# A minibinder on the strands and helix of a ThiamineS protein

A phenylalanine sits just ahead of the glycine-rich tail of the target, a ThiamineS protein from Hippea. The site around it takes in neighboring strands, loops and a short helix. Every structure and binding effect described here is inferred by computation, and none has been observed experimentally.

Target sequence, possibly one domain of the protein: MVKISFYTLFRLDLGIKDITLEIDKEISLEKLLLLAERKIGKKFTYKLIENGKLLNTAIVLVNGKNVHHLEGLKTLIKNGDKIDLFPPGGGG

Starting design, an 84-residue minibinder: MRLEIDVHEFPFAGFTIVEVWVRDGDREVPVMYIMFKDGKYTINPFLDEVESIEDRDEVRRLLRDYTITVRVDGRLVRVPLALQ

Co-folded model of the target and the binder:
């Protein structure tokens, strides 16, 4: 199974700390996040993705590694992986 | 009302994130996070974006005088939390 953890404004907005998903085979990070929205019943990917691209200010970690240094939204996710999601920094 | 601090270390990504929350009675709402990377830190506030906060001026006053100390890479780093 895959564990996805939500931090700061994501945790508040979604009302959850984390979820787990079972996947049949390796899938892209983008597809995994869409499955997560379906399981939660709430949208959050619009805060991370714009026009099919991960926002440069988005912080998404796969097993503690920033996906901007991997394959971005195309990074393959398998059972046993951990995902950490932080919203982009806001204007203050 | 008081501040609560949660520290998350991500050594493989090369940064530490510090969440700053405000507890007001039974409610706990996040107001900023701080990223420590490459010997520097960035404050990412979202106080004005949290709709559930009833008294933002009180939170700003609380932050005005608050400084946290975080151990990063074996070093203590002081971070004033005051927002404009």
């Amino acid at each position: 199974m895959v564990k996805i953890s939500f931090y700061t404004l994501f945790r508040l907005d979604l009302g959850i700390k984390d979820i787990t998903l079972e996947i049949d085979k390796e899938i892209s990070l983008e597809k995994l996040l869409l499955l997560a929205e379906r399981k939660i019943g709430k949208k959050f990917t619009y805060k991370l993705i714009e026009n099919g691209k991960l926002l440069n200010t988005a912080i998404v970690l796969v097993n503690g590694k920033n996906v901007h240094h991997l394959e971005g939204l195309k990074t393959l996710i398998k059972n046993g992986d951990k995902i950490d999601l932080f919203p982009p920094g806001g204007g203050g | 009302m008081r501040l609560e601090i949660d520290v998350h270390e991500f050594p493989f990504a090369g940064f530490t994130i510090v969440e700053v929350w405000v507890r007001d009675g039974d409610r706990e709402v996040p107001v900023m996070y701080i990223m420590f990377k490459d010997g520097k830190y960035t404050i990412n506030p979202f106080l004005d974006e949290v709709e559930s906060i009833e008294d933002r001026d009180e939170v700003r006053r609380l932050l005005r005088d608050y400084t946290i100390t975080v151990r990063v890479d074996g070093r203590l780093v002081r971070v004033p939390l005051a927002l404009q």

The binder begins with its strands laid across target Tyr7, Thr8, Ile59, Leu61 and Phe86. In each round, a script makes one or more replacements in the parent, the best binder so far.

## The loop by target Lys65 and the binder's third strand

Round 1 changes phenylalanine 12 to valine, in a binder loop where the ring only grazes target Asn63, Gly64 and Lys65. The replacement is predicted to be neutral, and the parent stays. Val12 makes no lasting contact, which suggests that the ring contributes little.

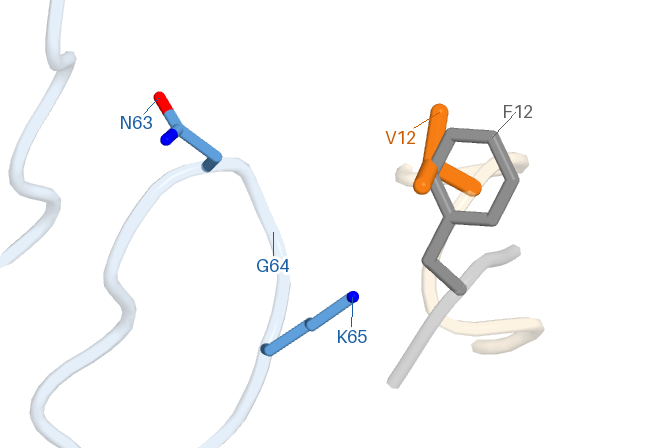
Phenylalanine 12 to valine near target Asn63, Gly64 and Lys65, with the old side chain gray, the new one orange and target residues blue, as in every close-up. In every panel, a dashed line is a polar contact in that particular model; the discussion ignores those that don't recur across predictions.

Round 2 takes valine 29 to isoleucine, at a third-strand position with no stable hold on the target. The prediction is essentially unchanged, so valine remains. Ile29 also fails to engage, and its extra carbon probably has nothing on the target to cover.

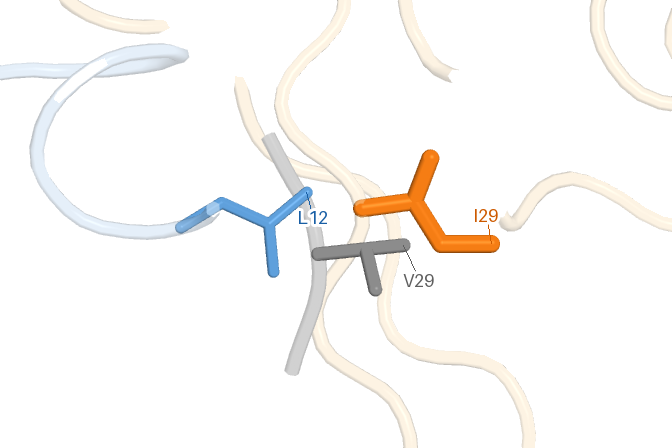
Valine 29 to isoleucine, shown with target Leu12.

Round 3 tries phenylalanine 12 to glutamate, again replacing the ring that brushes target Asn63, Gly64 and Lys65. This is predicted to be beneficial, and the variant becomes the parent. Glu12 touches the same residues just as lightly, so contacts do not explain the gain. A loosely packed loop position may simply suit a charged, water-loving side chain better than a greasy one.

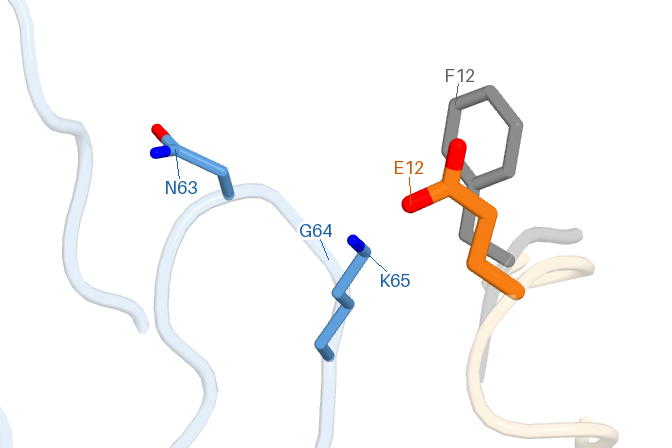
Phenylalanine 12 to glutamate beside target Asn63, Gly64 and Lys65.

Round 4 combines phenylalanine 10 to methionine, glutamate 28 to serine and tyrosine 33 to glutamine. On the target, Phe10 rests against Leu61, Asp84 and Phe86, Glu28 skims Leu12, and Tyr33 lies on Thr8 while hydrogen bonding to the Pro87 backbone. The set comes out level in the prediction and is not kept.

Met10 retains target Leu61 and Phe86 but loses Asp84, and Ser28 makes no steady contact. Gln33 keeps the backbone bond, hydrogen bonds to target Thr8 and meets Phe86. Gains and losses may cancel.

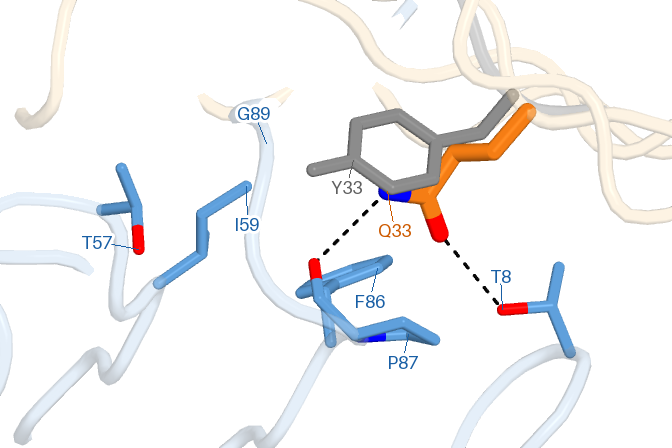
Tyrosine 33 to glutamine among target Thr8, Thr57, Ile59, Phe86, Pro87 and Gly89.

## The target helix and the loop across the site

Round 5 changes tryptophan 21 to valine on the binder's second strand, where the indole presses against target Thr8 and Arg11. The variant comes out ahead in the prediction and is carried forward.

Val21 hardly reaches target Arg11, but the whole binder shifts. Binder Asp6 now forms a salt bridge with that arginine, while binder Phe10 and Ala13 gain packing on target Tyr7 and Leu61, respectively. Some contacts with target Thr8 and Gly90 disappear. The bulky indole may have been holding the binder out of a better seating, despite making contacts of its own.

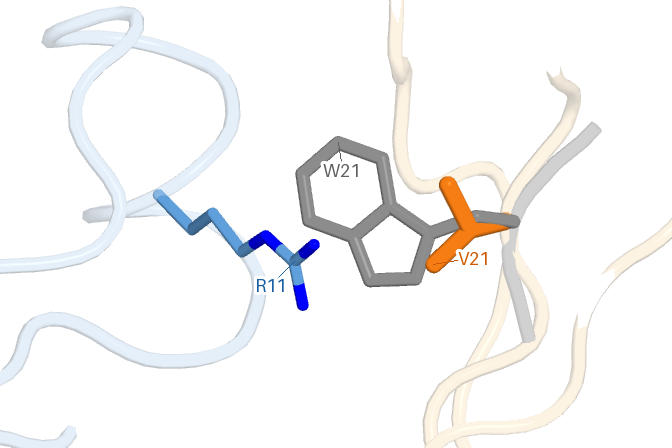
Tryptophan 21 to valine near target Arg11, with the old binder laid onto the new pose.

In round 6 the replacement is glutamate 19 to glutamine. Glu19 hydrogen bonds to the target Thr8 backbone and lies against Arg11, forming a salt bridge. No clear effect is computed, and glutamate stays. Gln19 gives up the bridge but preserves the backbone bond and packs against target Tyr7. That hydrogen bond may matter more here than the charge.

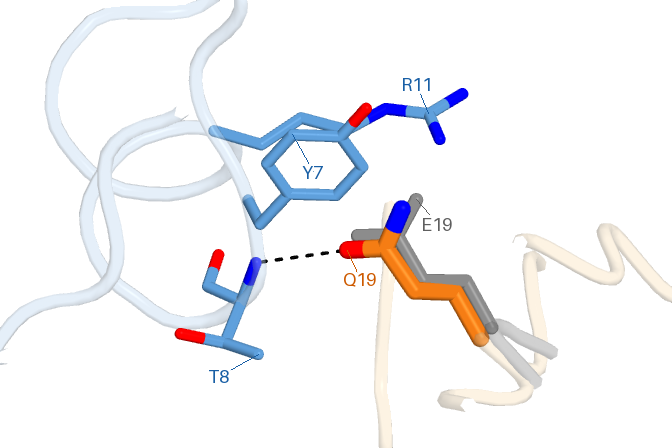
Glutamate 19 to glutamine with target Tyr7, Thr8 and Arg11.

Round 7 takes phenylalanine 46 to leucine, in a binder loop covering target Thr8, Leu9 and Leu12. The result is neutral in the prediction, leaving the parent in place. Leu46 still covers the first two but no longer reaches target Leu12. An aliphatic side chain apparently serves this patch about as well as a ring.

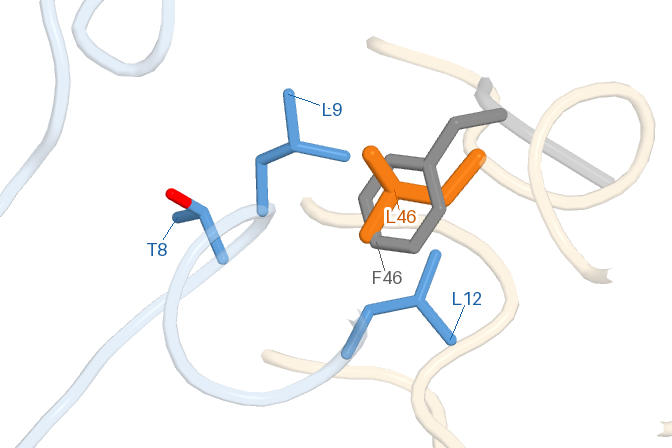
Phenylalanine 46 to leucine against target Thr8, Leu9 and Leu12.

Round 8 tests glutamate 12 to arginine, where the glutamate now leans on target Lys65. The charge reversal is predicted to be neutral and is not adopted. Arg12 hydrogen bonds to the target Asn63 backbone and lies along Gly64 and Lys65. Since either charge does about equally well, polarity is a likelier explanation for round 3 than attraction to the lysine.

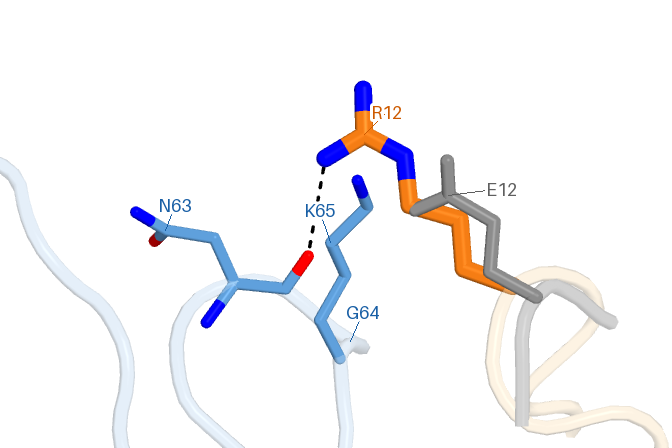
Glutamate 12 to arginine beside target Asn63, Gly64 and Lys65.

## The face around target Phe86 and its rim

Round 9 pairs phenylalanine 10 to tyrosine with asparagine 44 to methionine. Phe10 sits among target Tyr7, Leu61, Asp84 and Phe86, while Asn44 brushes Gly90 and Gly91 in the target's tail. The pair is computed to be unfavorable and is dropped.

Tyr10 hydrogen bonds to target Asp84 and reaches Gly64 but leaves Tyr7, and Met44 settles on target Gly89 and Gly90. Elsewhere, binder Asp6 loses its salt bridge and binder Phe15 loses target Ile59. Accommodating the new hydroxyl may disturb the wider fit, although the methionine could also be responsible.

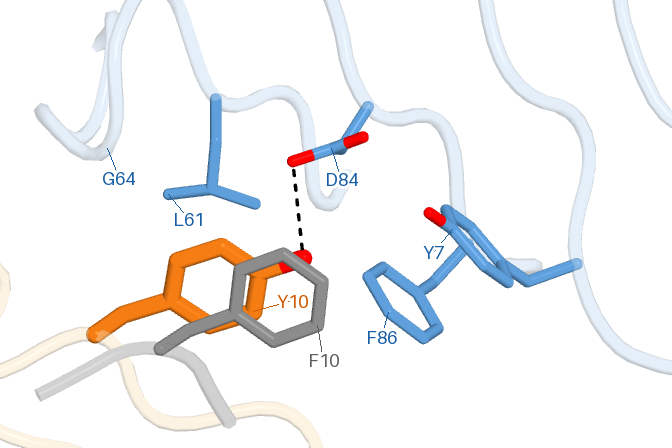
Phenylalanine 10 to tyrosine among target Tyr7, Leu61, Gly64, Asp84 and Phe86.

Round 10 brings phenylalanine 15 to arginine, tyrosine 33 to phenylalanine and asparagine 44 to lysine. On the target, Phe15 covers Ile59 and Phe86, Tyr33 contacts Thr8 and Gly90 and bonds to the latter's backbone, and Asn44 grazes the tail. A large loss is predicted, and the parent stands.

The variant has no reliable placement, so no new contacts can be described. Putting a charge on a hydrophobic patch and removing a hydrogen-bonding hydroxyl are both plausible costs, but the three replacements cannot be separated.

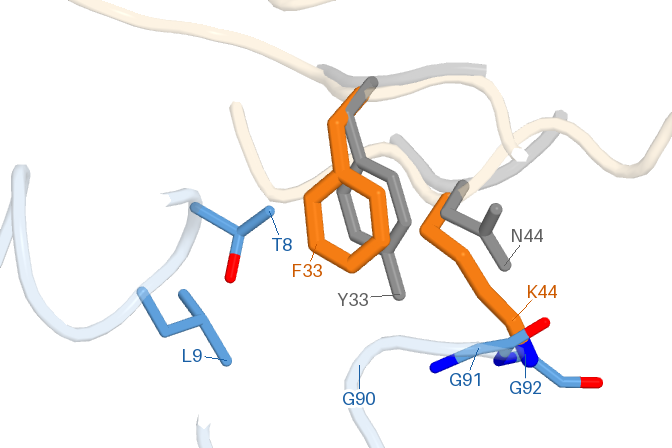
Tyrosine 33 to phenylalanine and asparagine 44 to lysine near target Thr8, Leu9 and Gly90 to Gly92, with the variant laid onto the earlier design's pose.

Round 11 makes two replacements, aspartate 6 to glutamate and glutamate 58 to arginine. Asp6 forms a salt bridge with target Arg11, whereas Glu58, on the binder's helix, has no steady target contact. Together they are predicted to strengthen binding, and both enter the parent.

Glu6 bridges to target Lys17 as well as Arg11, and Arg58 stays clear of the target. The longer acid's reach is an appealing explanation, though an indirect effect of the arginine remains possible.

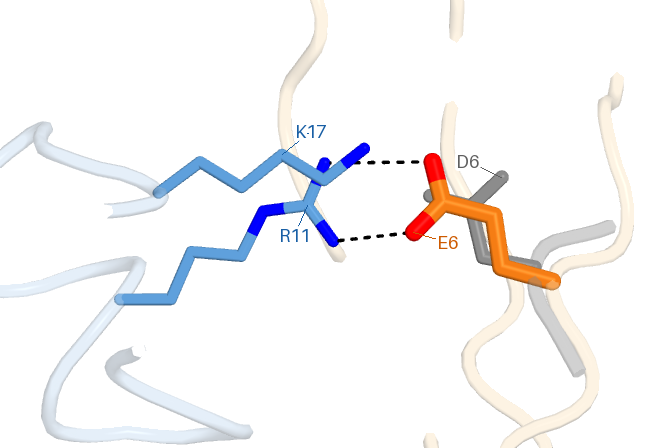
Aspartate 6 to glutamate with target Arg11 and Lys17.

Round 12 joins phenylalanine 15 to aspartate, glutamate 28 to arginine and glutamate 49 to isoleucine. On the target, Phe15 spans Ile59, Leu61 and Phe86, Glu28 pairs with Arg11, and Glu49 lightly touches Leu9 and Leu12. The combination is predicted to be strongly deleterious and is discarded.

Asp15 loses hold of the target, Arg28 merely brushes target Leu12, and Ile49 packs against target Leu9. The pose shifts, and binder Glu6 parts from target Lys17. Uncovering the hydrophobic patch and trading an acid for a base near target Arg11 probably both hurt.

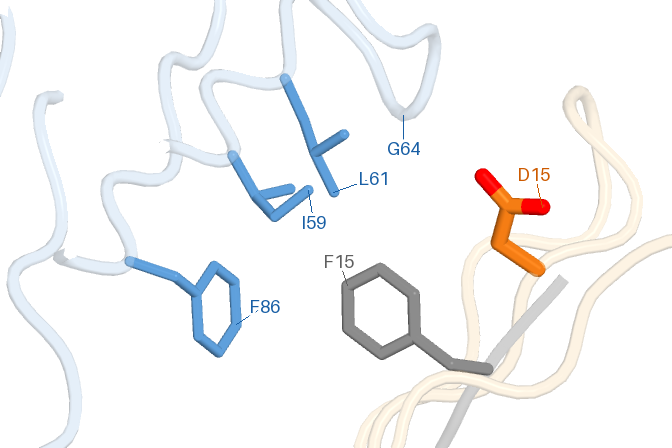
Phenylalanine 15 to aspartate near target Ile59, Leu61, Gly64 and Phe86.

## The binder's second strand and the helix edge

Round 13 shortens isoleucine 17 to valine, a binder side chain resting on target Phe86. The prediction barely moves, and isoleucine is retained. Val17 touches the same ring, so the missing carbon seems to add little.

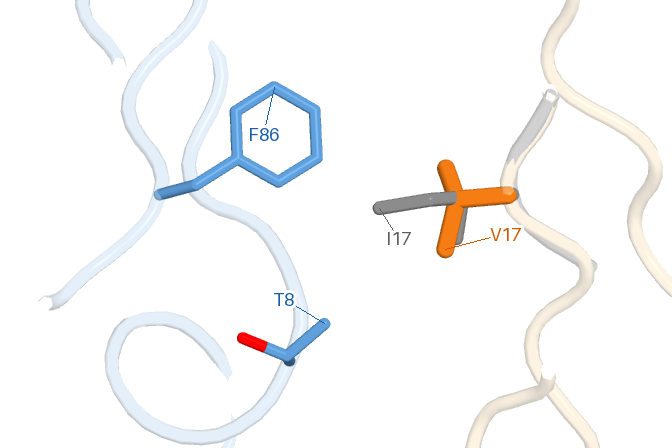
Isoleucine 17 to valine with target Thr8 and Phe86.

Round 14 changes glutamate 49 to methionine, in a binder loop that skims target Leu9 and Leu12. Neither gain nor loss is predicted, and the parent is unchanged. Met49 packs against target Leu9, a sensible hydrophobic match, but perhaps too peripheral to count for much.

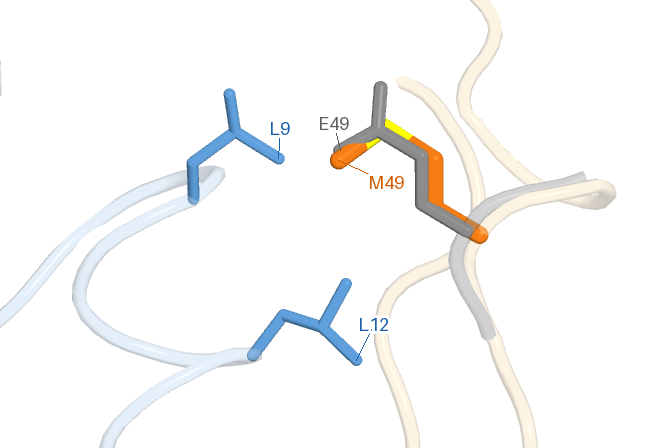
Glutamate 49 to methionine beside target Leu9 and Leu12.

Round 15 groups isoleucine 17 to leucine, glutamate 49 to methionine and tyrosine 66 to threonine. Ile17 rests on target Phe86, Glu49 skims target Leu9 and Leu12, and Tyr66 has no lasting target contact. The outcome is a predicted gain, and all three pass into the parent.

Leu17 reaches target Tyr7 and Thr8 as well as Phe86, Met49 again meets target Leu9, and Thr66 stays off the interface. Leucine branches farther from the backbone than isoleucine or valine and may fill this space better. Methionine alone was neutral in the prediction, but the threonine or the combination could share the credit.

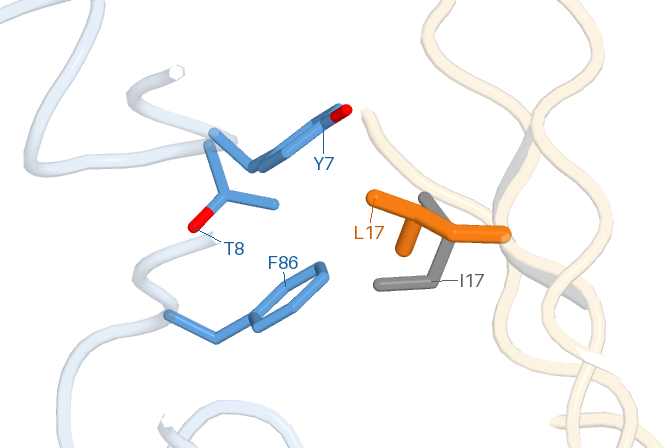
Isoleucine 17 to leucine against target Tyr7, Thr8 and Phe86.

Round 16 couples leucine 17 to glutamine with proline 30 to tyrosine. Leu17 contacts target Tyr7, Thr8 and Phe86, and Pro30 lies against target Arg11 and Leu12. The pair falls far behind in the prediction and is rejected.

Gln17 keeps only target Phe86. Tyr30 packs against and hydrogen bonds to target Arg11 and Lys17, but binder Glu19 and Glu28 lose their bridges to the arginine, with Glu28 turning to the lysine. A polar amide on the hydrophobic face and a bulky ring among the salt bridges could each contribute.

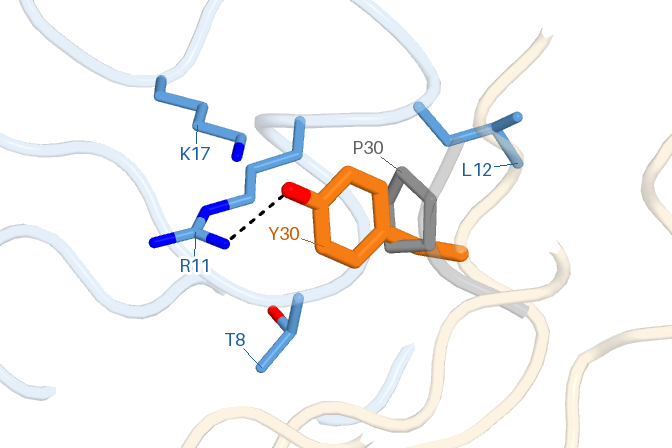
Proline 30 to tyrosine among target Thr8, Arg11, Leu12 and Lys17.

## The interface as a whole

The best design is the one from round 15: MRLEIEVHEFPEAGFTLVEVVVRDGDREVPVMYIMFKDGKYTINPFLDMVESIEDRDRVRRLLRDTTITVRVDGRLVRVPLALQ

It differs from the start at Glu6, Glu12, Leu17, Val21, Met49, Arg58 and Thr66. It is predicted to bind far better, with a confidently modelled interface.

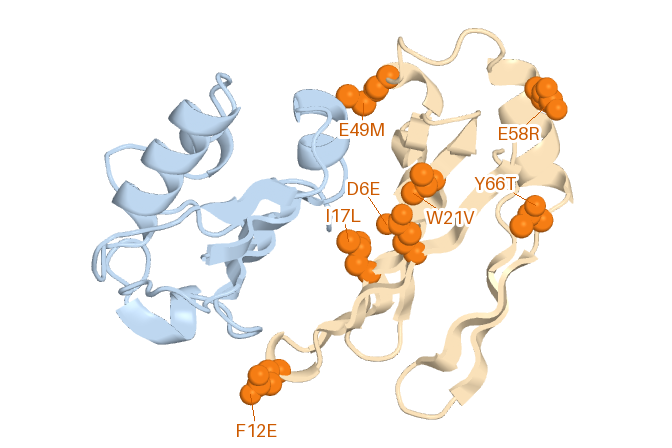
The final complex, with the target pale blue, the binder pale orange and side chains that differ from the start as orange spheres.

The predictions favor a hydrophobic center, with binder Phe10, Phe15 and Leu17 covering target Tyr7, Ile59, Leu61 and Phe86. At the rim they favor acids facing target Arg11 and Lys17: binder Glu6 reaches both, while Glu19 and Glu28 join it at the arginine. Glutamine can stand in at binder position 19, keeping the bond to the target Thr8 backbone.

Binder Tyr33 bonds to the backbone of the target's tail, and binder Pro30, Phe46, Met49 and Val50 supply nonpolar cover around target Leu9 and Leu12, with leucine tolerated at 46. The predictions also prefer valine over bulky tryptophan at binder position 21 and a charged side chain of either sign at 12.

The choices to avoid, each seen only alongside other replacements, are a charge at binder position 15, a polar amide at 17, a base at 28 and tyrosine at 10 or 30. Against this target, the predictions favor keeping the hydrophobic face covered and leaving room for acids to reach Arg11, ahead of adding hydrogen bonds that disturb either.